User: The target is the 3'5'-cyclic nucleotide phosphodiesterase of Haematococcus lacustris.

Target sequence: MQLNGSRPSGGSDPKSMRNSPHNTSEGSGAHKIVDDDQRSLVLQVALKCADLGHLASPRAVHKKWVCYLEEEFFRQGDREKANALSVSPLMDREKNGITKSQVGFFDIVALPLFQSFAQAFHDATPMLDAVKDNYQMWREEVGAGHR

Starting binder: MENLAEIFLKLYQKLEEKREELEKKIEEMEEDEDVDEDELAELYFIYYYLGLDTGRLREIAEKYKEKEEEEKQ

Co-folded model of the target and the binder:
Amino acid sequence: MQLNGSRPSGGSDPKSMRNSPHNTSEGSGAHKIVDDDQRSLVLQVALKCADLGHLASPRAVHKKWVCYLEEEFFRQGDREKANALSVSPLMDREKNGITKSQVGFFDIVALPLFQSFAQAFHDATPMLDAVKDNYQMWREEVGAGHR
Amino acid sequence: MENLAEIFLKLYQKLEEKREELEKKIEEMEEDEDVDEDELAELYFIYYYLGLDTGRLREIAEKYKEKEEEEKQ
């Protein structure tokens, strides 16, 4: 069986969004998109949530992801030291890395973003719940002094 | 009932206010000889991710704010 162009993935979404400009029904979700500017705003927020989708992973997966990213930053800082350059912020393994910034990041960025997204789209509530759980994990880790 | 624009305009405004606050604090800390470099690095990290700043999102938010004010007249 061929897996060919039977699913042209690039052509569907803009057309279906344009054909529903006056839908006031709440039956398909909490809120409806009413014009092209609102659609663009929704898509930009959704893209940000997708870019930060690792925040909605299970605790162990999320923590591993953050720890890997932190180690990548530290290795870049090691290269900067080796080349007699100033070490970039968050990249000095002898100082705090991104794991120490997670509580502040969730408070200021992640929670407001996913709370608003789930308010707009109730089907995203499981993502918000996972983000809240990871936030709580990081708060517990601050109290334990864990890296 | 809040519509999608109202929900996301509130989000944008909240994040932009925090972004401006952090920008000022970062600038002050960058001039401080005794800066806590760990605190400054944390602020850079958060400031980077506060950027819902595409020019398009700002433009849309401003347009909806003006439209809301016109409807109150």

All structures and binding outcomes here are computed predictions, not measurements.

For the first trial, assess whether p.Leu4Pro, p.Thr54Gln and p.Tyr64Asn together damage binding.

Expert: They don't; predicted binding is stable, and the starting design stays. In the binder's first helix, Pro4 keeps leucine's contact with target Ala120 and Phe121 but loses Lys32 and Gln38. In the second helix, Asn64 gives up tyrosine's hydrogen bond to target Asp35, and Gln54 finds no lasting partner. The lost contacts appear dispensable.

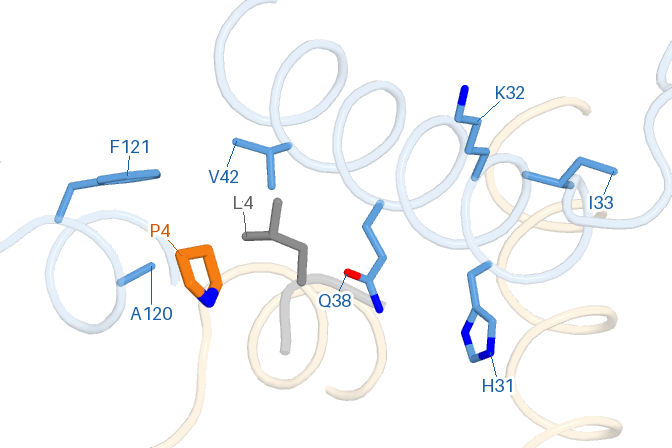
The p.Leu4Pro edit near target Gln38, Ala120 and Phe121, with the old side chain gray, the new one orange and target residues blue. The close-ups each come from a single predicted structure, whose polar contacts are dashed; the text follows the consensus of the predictions, so the two can differ.

User: Would swapping the best design so far for the p.Ala5Gly variant improve our hit?

Expert: No, it is a predicted setback. Either residue only grazes target Gln38 and Leu41, so the contacts don't explain it. Glycine's flexibility may destabilize the first helix.

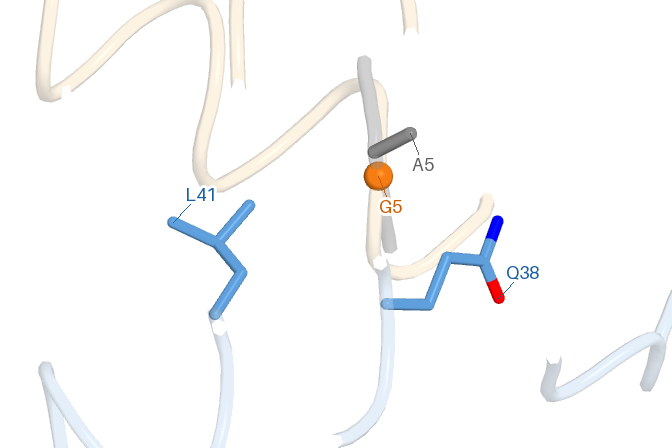
The p.Ala5Gly edit beside target Gln38 and Leu41.

User: Would a variant with p.Phe8Val, p.Glu37Ile and p.Ile60Leu bind less well than the best design so far?

Expert: Yes, far less well by prediction, with no reliable placement on the target. Binder Phe8 had covered a largely hydrophobic patch including target Leu41, Val45, Phe117 and Phe121, which valine is probably too small to fill. But Ile37 also cannot make glutamate's salt bridge to target Lys95, and Ile60 had rested against target Asp37 and Leu41, so no single edit can be blamed.

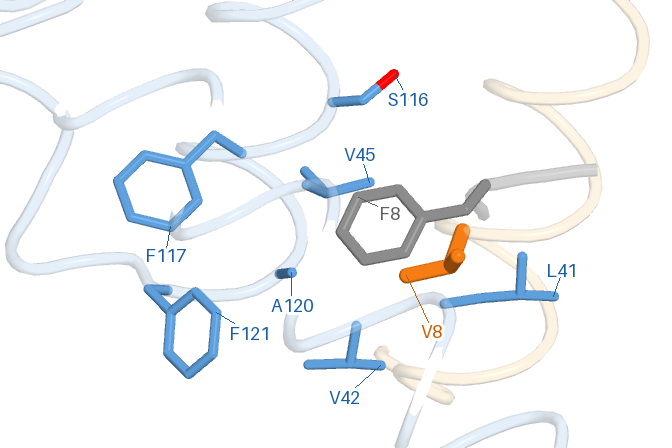
The p.Phe8Val edit among target Leu41, Val45, Phe117 and Phe121.

User: Is p.Leu57Val expected to enhance or reduce affinity?

Expert: It is expected to enhance it, and is carried forward. In the second helix, Val57 touches target Leu41 and Gln44 just as leucine did, while binder Asp53 gains contact with Gln44. The shorter side chain may let this stretch sit closer.

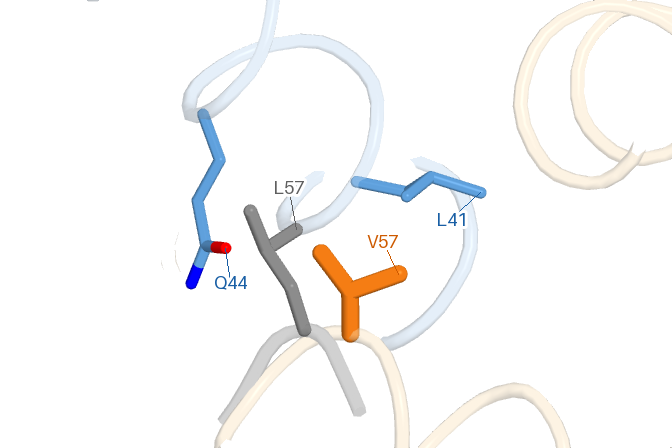
The p.Leu57Val edit by target Leu41 and Gln44, with the old binder overlaid on the new pose.

User: Assess whether p.Asp53Ile with p.Lys63Arg damages binding.

Expert: It does; predicted binding suffers badly. Position 53 leaves target Gln44 for Leu52 and Val109, and Arg63 loses lysine's salt bridge to target Asp37 despite keeping the charge. The binder moves, drawing its Phe8 away from target Leu41, Val42 and Val45. Either edit, or the combination, could be responsible.

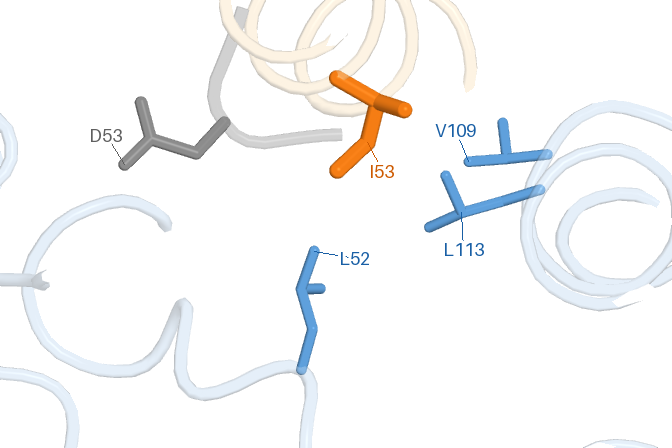
The p.Asp53Ile edit near target Leu52, Val109 and Leu113, with the old binder overlaid on the new pose.

User: Would swapping the best design so far for one with p.Leu15Tyr and p.Leu52Phe improve our hit?

Expert: Yes, it is a predicted improvement, and both edits are kept. Binder Leu15, in the first helix, only brushed target Ile108. The longer tyrosine reaches Lys48 and Val109, and hydrogen-bonds to the Val109 backbone. In the second helix, Phe52 retains target Lys48 and adds Val45. Both rings plausibly fill spare room, though their contributions can't be separated.

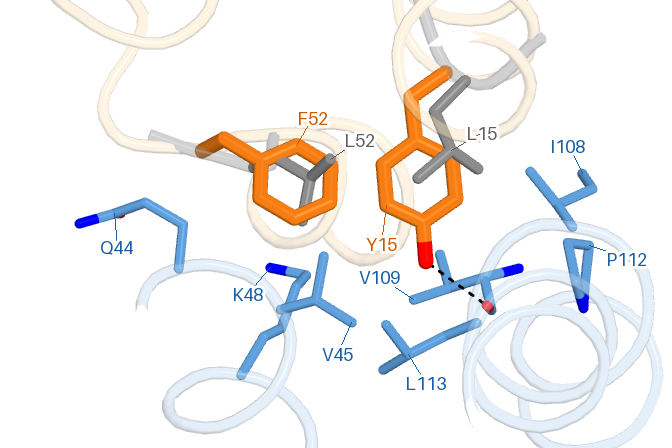
The p.Leu15Tyr and p.Leu52Phe edits near target Val45, Lys48 and Val109.

User: Would a variant with p.Tyr12His, p.Ala41Asp and p.Asp53Ile bind less well than the best design so far?

Expert: No, it is predicted to bind better, and all three edits are carried forward. In the second helix, Asp41 keeps alanine's contact with target Pro89 and trades Leu90 for a salt bridge to Lys95 in the same loop. Ile53 leaves target Gln44 and only skims Val109 and Leu113, while position 12 has no lasting contact either way. As the binder resettles, its Glu42 hydrogen-bonds to target Ser101 and its Phe45 reaches Phe73.

The new charge pair may help, but it is not tested alone. Since p.Asp53Ile also featured in a large setback, its effect seems to depend on the surrounding edits.

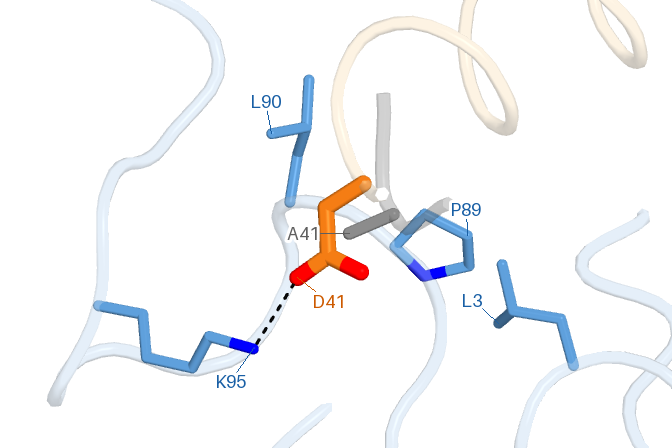
The p.Ala41Asp edit beside target Pro89, Leu90 and Lys95.

User: Is p.Glu42Gln expected to enhance or reduce affinity?

Expert: It is expected to reduce it. Gln42 lies against target Lys100 and Ser101 without glutamate's hydrogen bond to Ser101. The binder shifts, breaking the salt bridge between its Asp41 and target Lys95. A negative charge may suit this lysine-flanked region better than a neutral amide.

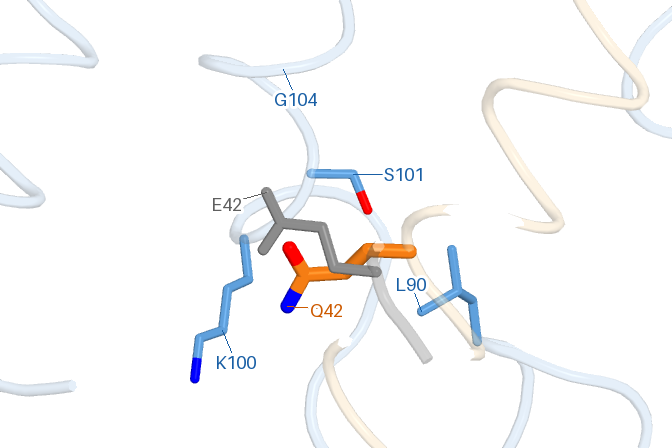
The p.Glu42Gln edit near target Lys100 and Ser101.

User: Assess whether p.Leu11Phe, p.Tyr15Asp and p.Asp38Gly together damage binding.

Expert: They do; predicted binding suffers severely, and no dependable complex emerges. Binder Leu11 had nestled against target Pro112, Leu113 and Ser116, Tyr15 against Val109, and Asp38 against Asn96. Phenylalanine may crowd the first site, aspartate puts charge by a hydrophobic surface, and glycine may loosen the second helix. Any of these could contribute.

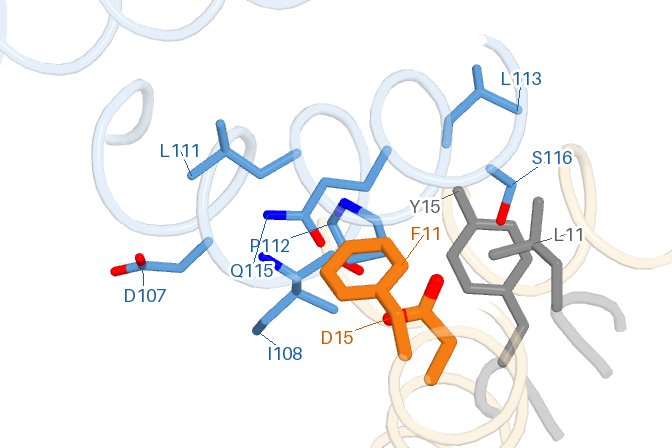
The p.Leu11Phe and p.Tyr15Asp edits near target Ile108, Pro112, Leu113 and Ser116, with the variant overlaid on the earlier pose.

User: Would swapping the best design so far for one with p.Lys18Tyr and p.Tyr44Ala improve our hit?

Expert: No, the prediction is a setback. Binder position 18 still meets target Ile108, and position 44 still meets Pro89, although the binder repositions. Alanine offers proline less surface than a ring does, but the contacts don't show which edit is costly.

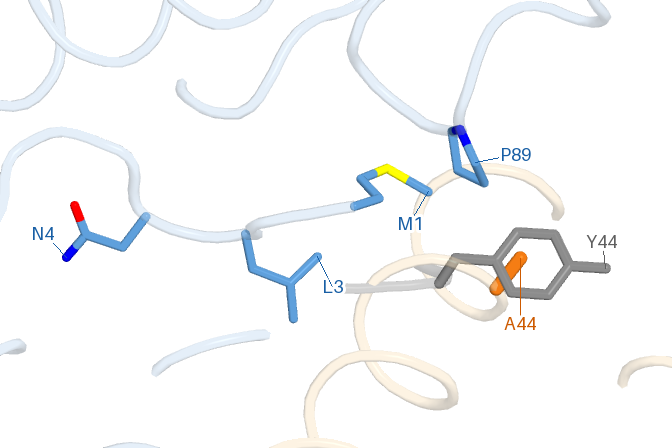
The p.Tyr44Ala edit beside target Pro89 and Leu3.

User: Would a variant with p.Glu21Ile and p.Tyr64Leu bind less well than the best design so far?

Expert: No, about as well by prediction, so it isn't adopted. Binder position 21 has no stable partner either way, and position 64 exchanges a faint touch on target Phe121 for one on Leu41. Binder Glu42 loses its hydrogen bond to target Ser101, which suggests that bond is not essential.

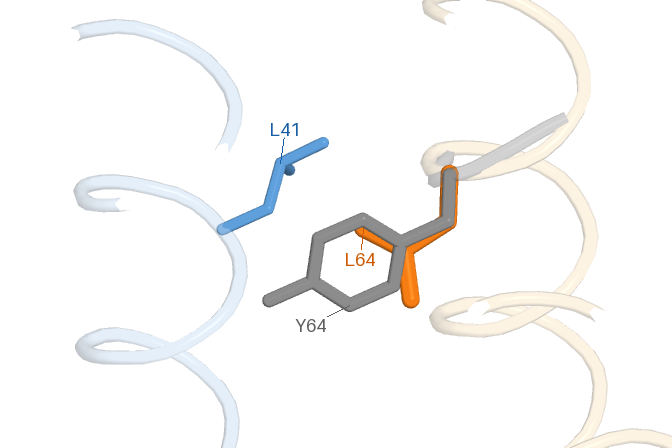
The p.Tyr64Leu edit near target Leu41, with the old binder overlaid on the new pose.

User: Is p.Leu50Asp expected to enhance or reduce affinity?

Expert: It is expected to reduce it sharply, leaving no credible bound arrangement. Leu50, in the binder's second helix, had sat against target Ile108 and Val109. Aspartate there would probably have to shed water with nothing to balance its charge. This lone edit is good evidence that the position needs a hydrophobic side chain.

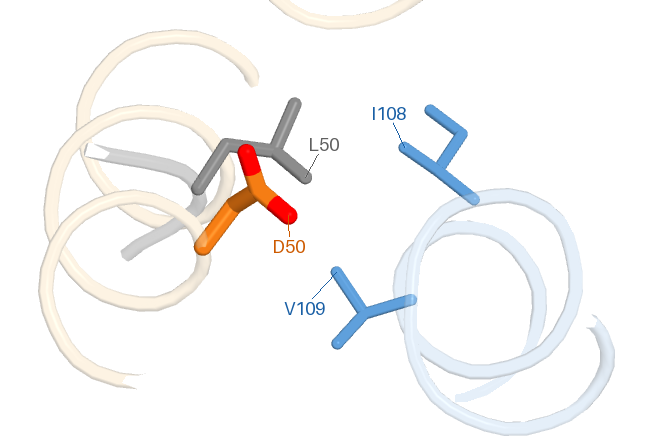
The p.Leu50Asp edit by target Ile108 and Val109, with the variant overlaid on the earlier pose.

User: Assess whether p.Glu2Gln, p.Val57Thr and p.Tyr64Phe together damage binding.

Expert: They don't; modelled binding holds steady, and the edits aren't kept. Binder position 2, ahead of the first helix, stays unengaged. Val57 by now only grazes target Leu113, so threonine has little to lose. Phe64 makes firmer contact than tyrosine, against target Leu41 and Phe121, with no net gain.

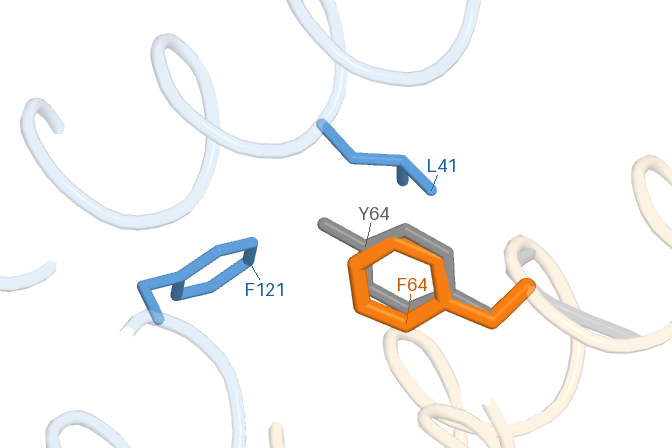
The p.Tyr64Phe edit near target Leu41 and Phe121, with the old binder overlaid on the new pose.

User: Would swapping the best design so far for one with p.Asp38Leu and p.Tyr44Lys improve our hit?

Expert: No, it is predicted to be a lateral change, so nothing is carried forward. Binder Leu38 keeps target Asn96 and adds Lys100, while Lys44 takes over tyrosine's contact with Pro89. The links from binder Asp41 to target Lys95 and from Glu42 to Ser101 both disappear. New packing may compensate, or those links may matter only modestly.

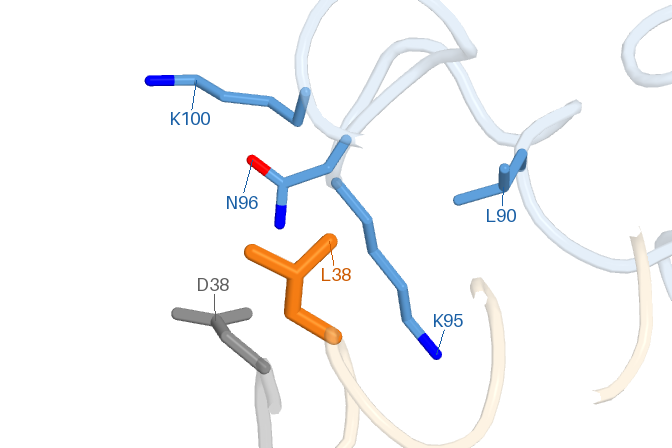
The p.Asp38Leu edit near target Lys95, Asn96 and Lys100.

User: Would a variant with p.Ile46Met and p.Arg56His bind less well than the best design so far?

Expert: No, it is predicted to bind about as well, and isn't adopted. Binder Met46 keeps isoleucine's contacts with target Gly104 and Ile108 and adds Phe105, so this surface seems to accept either hydrophobic shape. His56 meets target Cys49, whereas arginine only brushed Lys48.

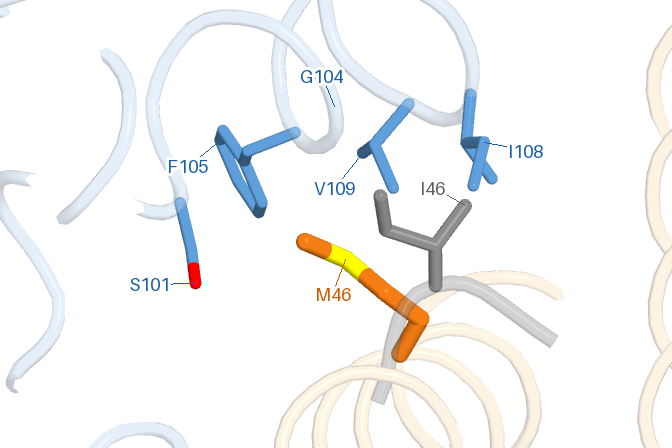
The p.Ile46Met edit against target Gly104, Phe105 and Ile108.

User: Is p.Arg56Leu expected to enhance or reduce affinity?

Expert: It is expected to do neither, so arginine stays. Its faint contact with target Lys48 goes, and leucine finds no regular partner. Binder position 56 appears peripheral in this arrangement.

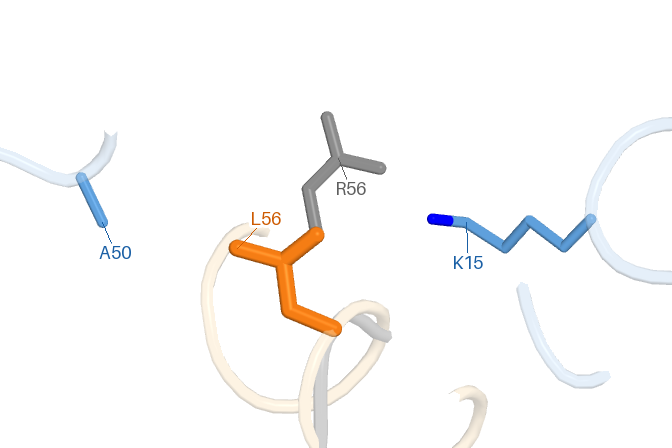
The p.Arg56Leu edit with target Lys15 and Ala50, and the old binder overlaid on the new pose.

User: Assess whether p.Phe45Tyr with p.Leu50Arg damages binding.

Expert: It does; predicted binding suffers greatly. Binder Tyr45 keeps phenylalanine's contacts with target Phe73, Leu90 and Ile98, but Arg50 loses Val109 and scarcely reaches Ile108. Given the aspartate result, charge at position 50 is the likelier cause, though tyrosine's added hydroxyl may also cost something.

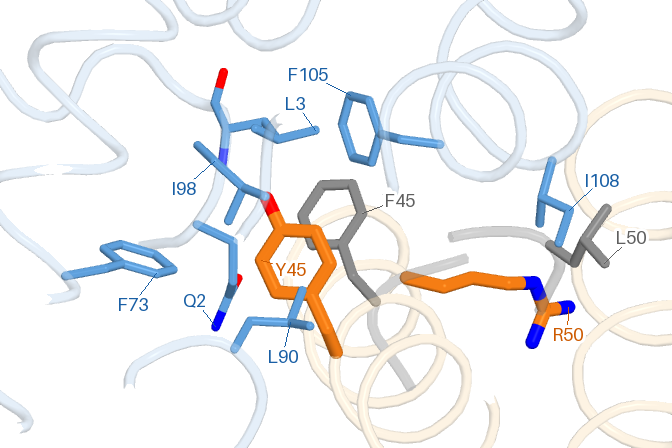
The p.Phe45Tyr and p.Leu50Arg edits near target Phe73, Leu90, Ile98 and Ile108.

User: Which design is best overall, and what does this target want from a binder?

Expert: The best design carries p.Tyr12His, p.Leu15Tyr, p.Ala41Asp, p.Leu52Phe, p.Asp53Ile and p.Leu57Val. It is predicted to bind far better than the starting design, with a confidently modelled interface.

Final binder: MENLAEIFLKLHQKYEEKREELEKKIEEMEEDEDVDEDELDELYFIYYYLGFITGRVREIAEKYKEKEEEEKQ

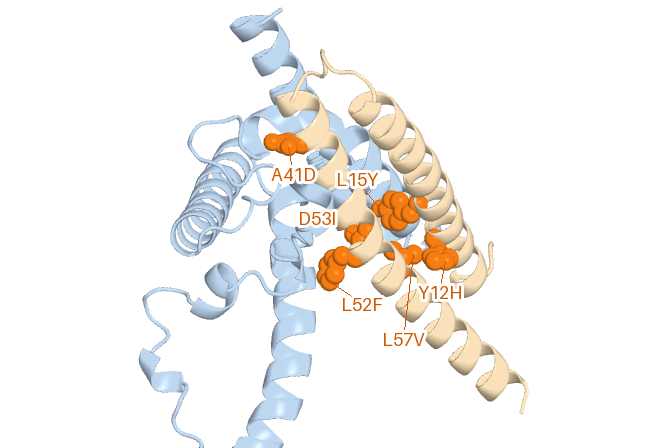
The whole final complex, with the target pale blue, the binder pale orange and side chains that differ from the start as orange spheres.

The predictions favor a broad hydrophobic face built from both binder helices. In the first, Leu4, Ile7, Phe8 and Leu11 cover the target from Pro112 to Phe121, while Tyr15 offers a ring and a hydrogen bond at target Val109. In the second, Phe45 sits among target Phe73, Leu90 and Ile98, and Ile46, Tyr49 and Leu50 cover the patch around Phe105, Ile108 and Val109.

At the polar edge, the predictions favor glutamate at binder position 42 and, less certainly, aspartate at 41, near target Ser101 and Lys95 respectively. Binder positions 56 and 64 tolerate varied side chains.

The clearest thing to avoid is charge at binder position 50, followed by glycine at 5 and glutamine at 42. Shrinking Phe8, enlarging Leu11 or making position 15 acidic also looks risky, though each is seen only alongside other edits.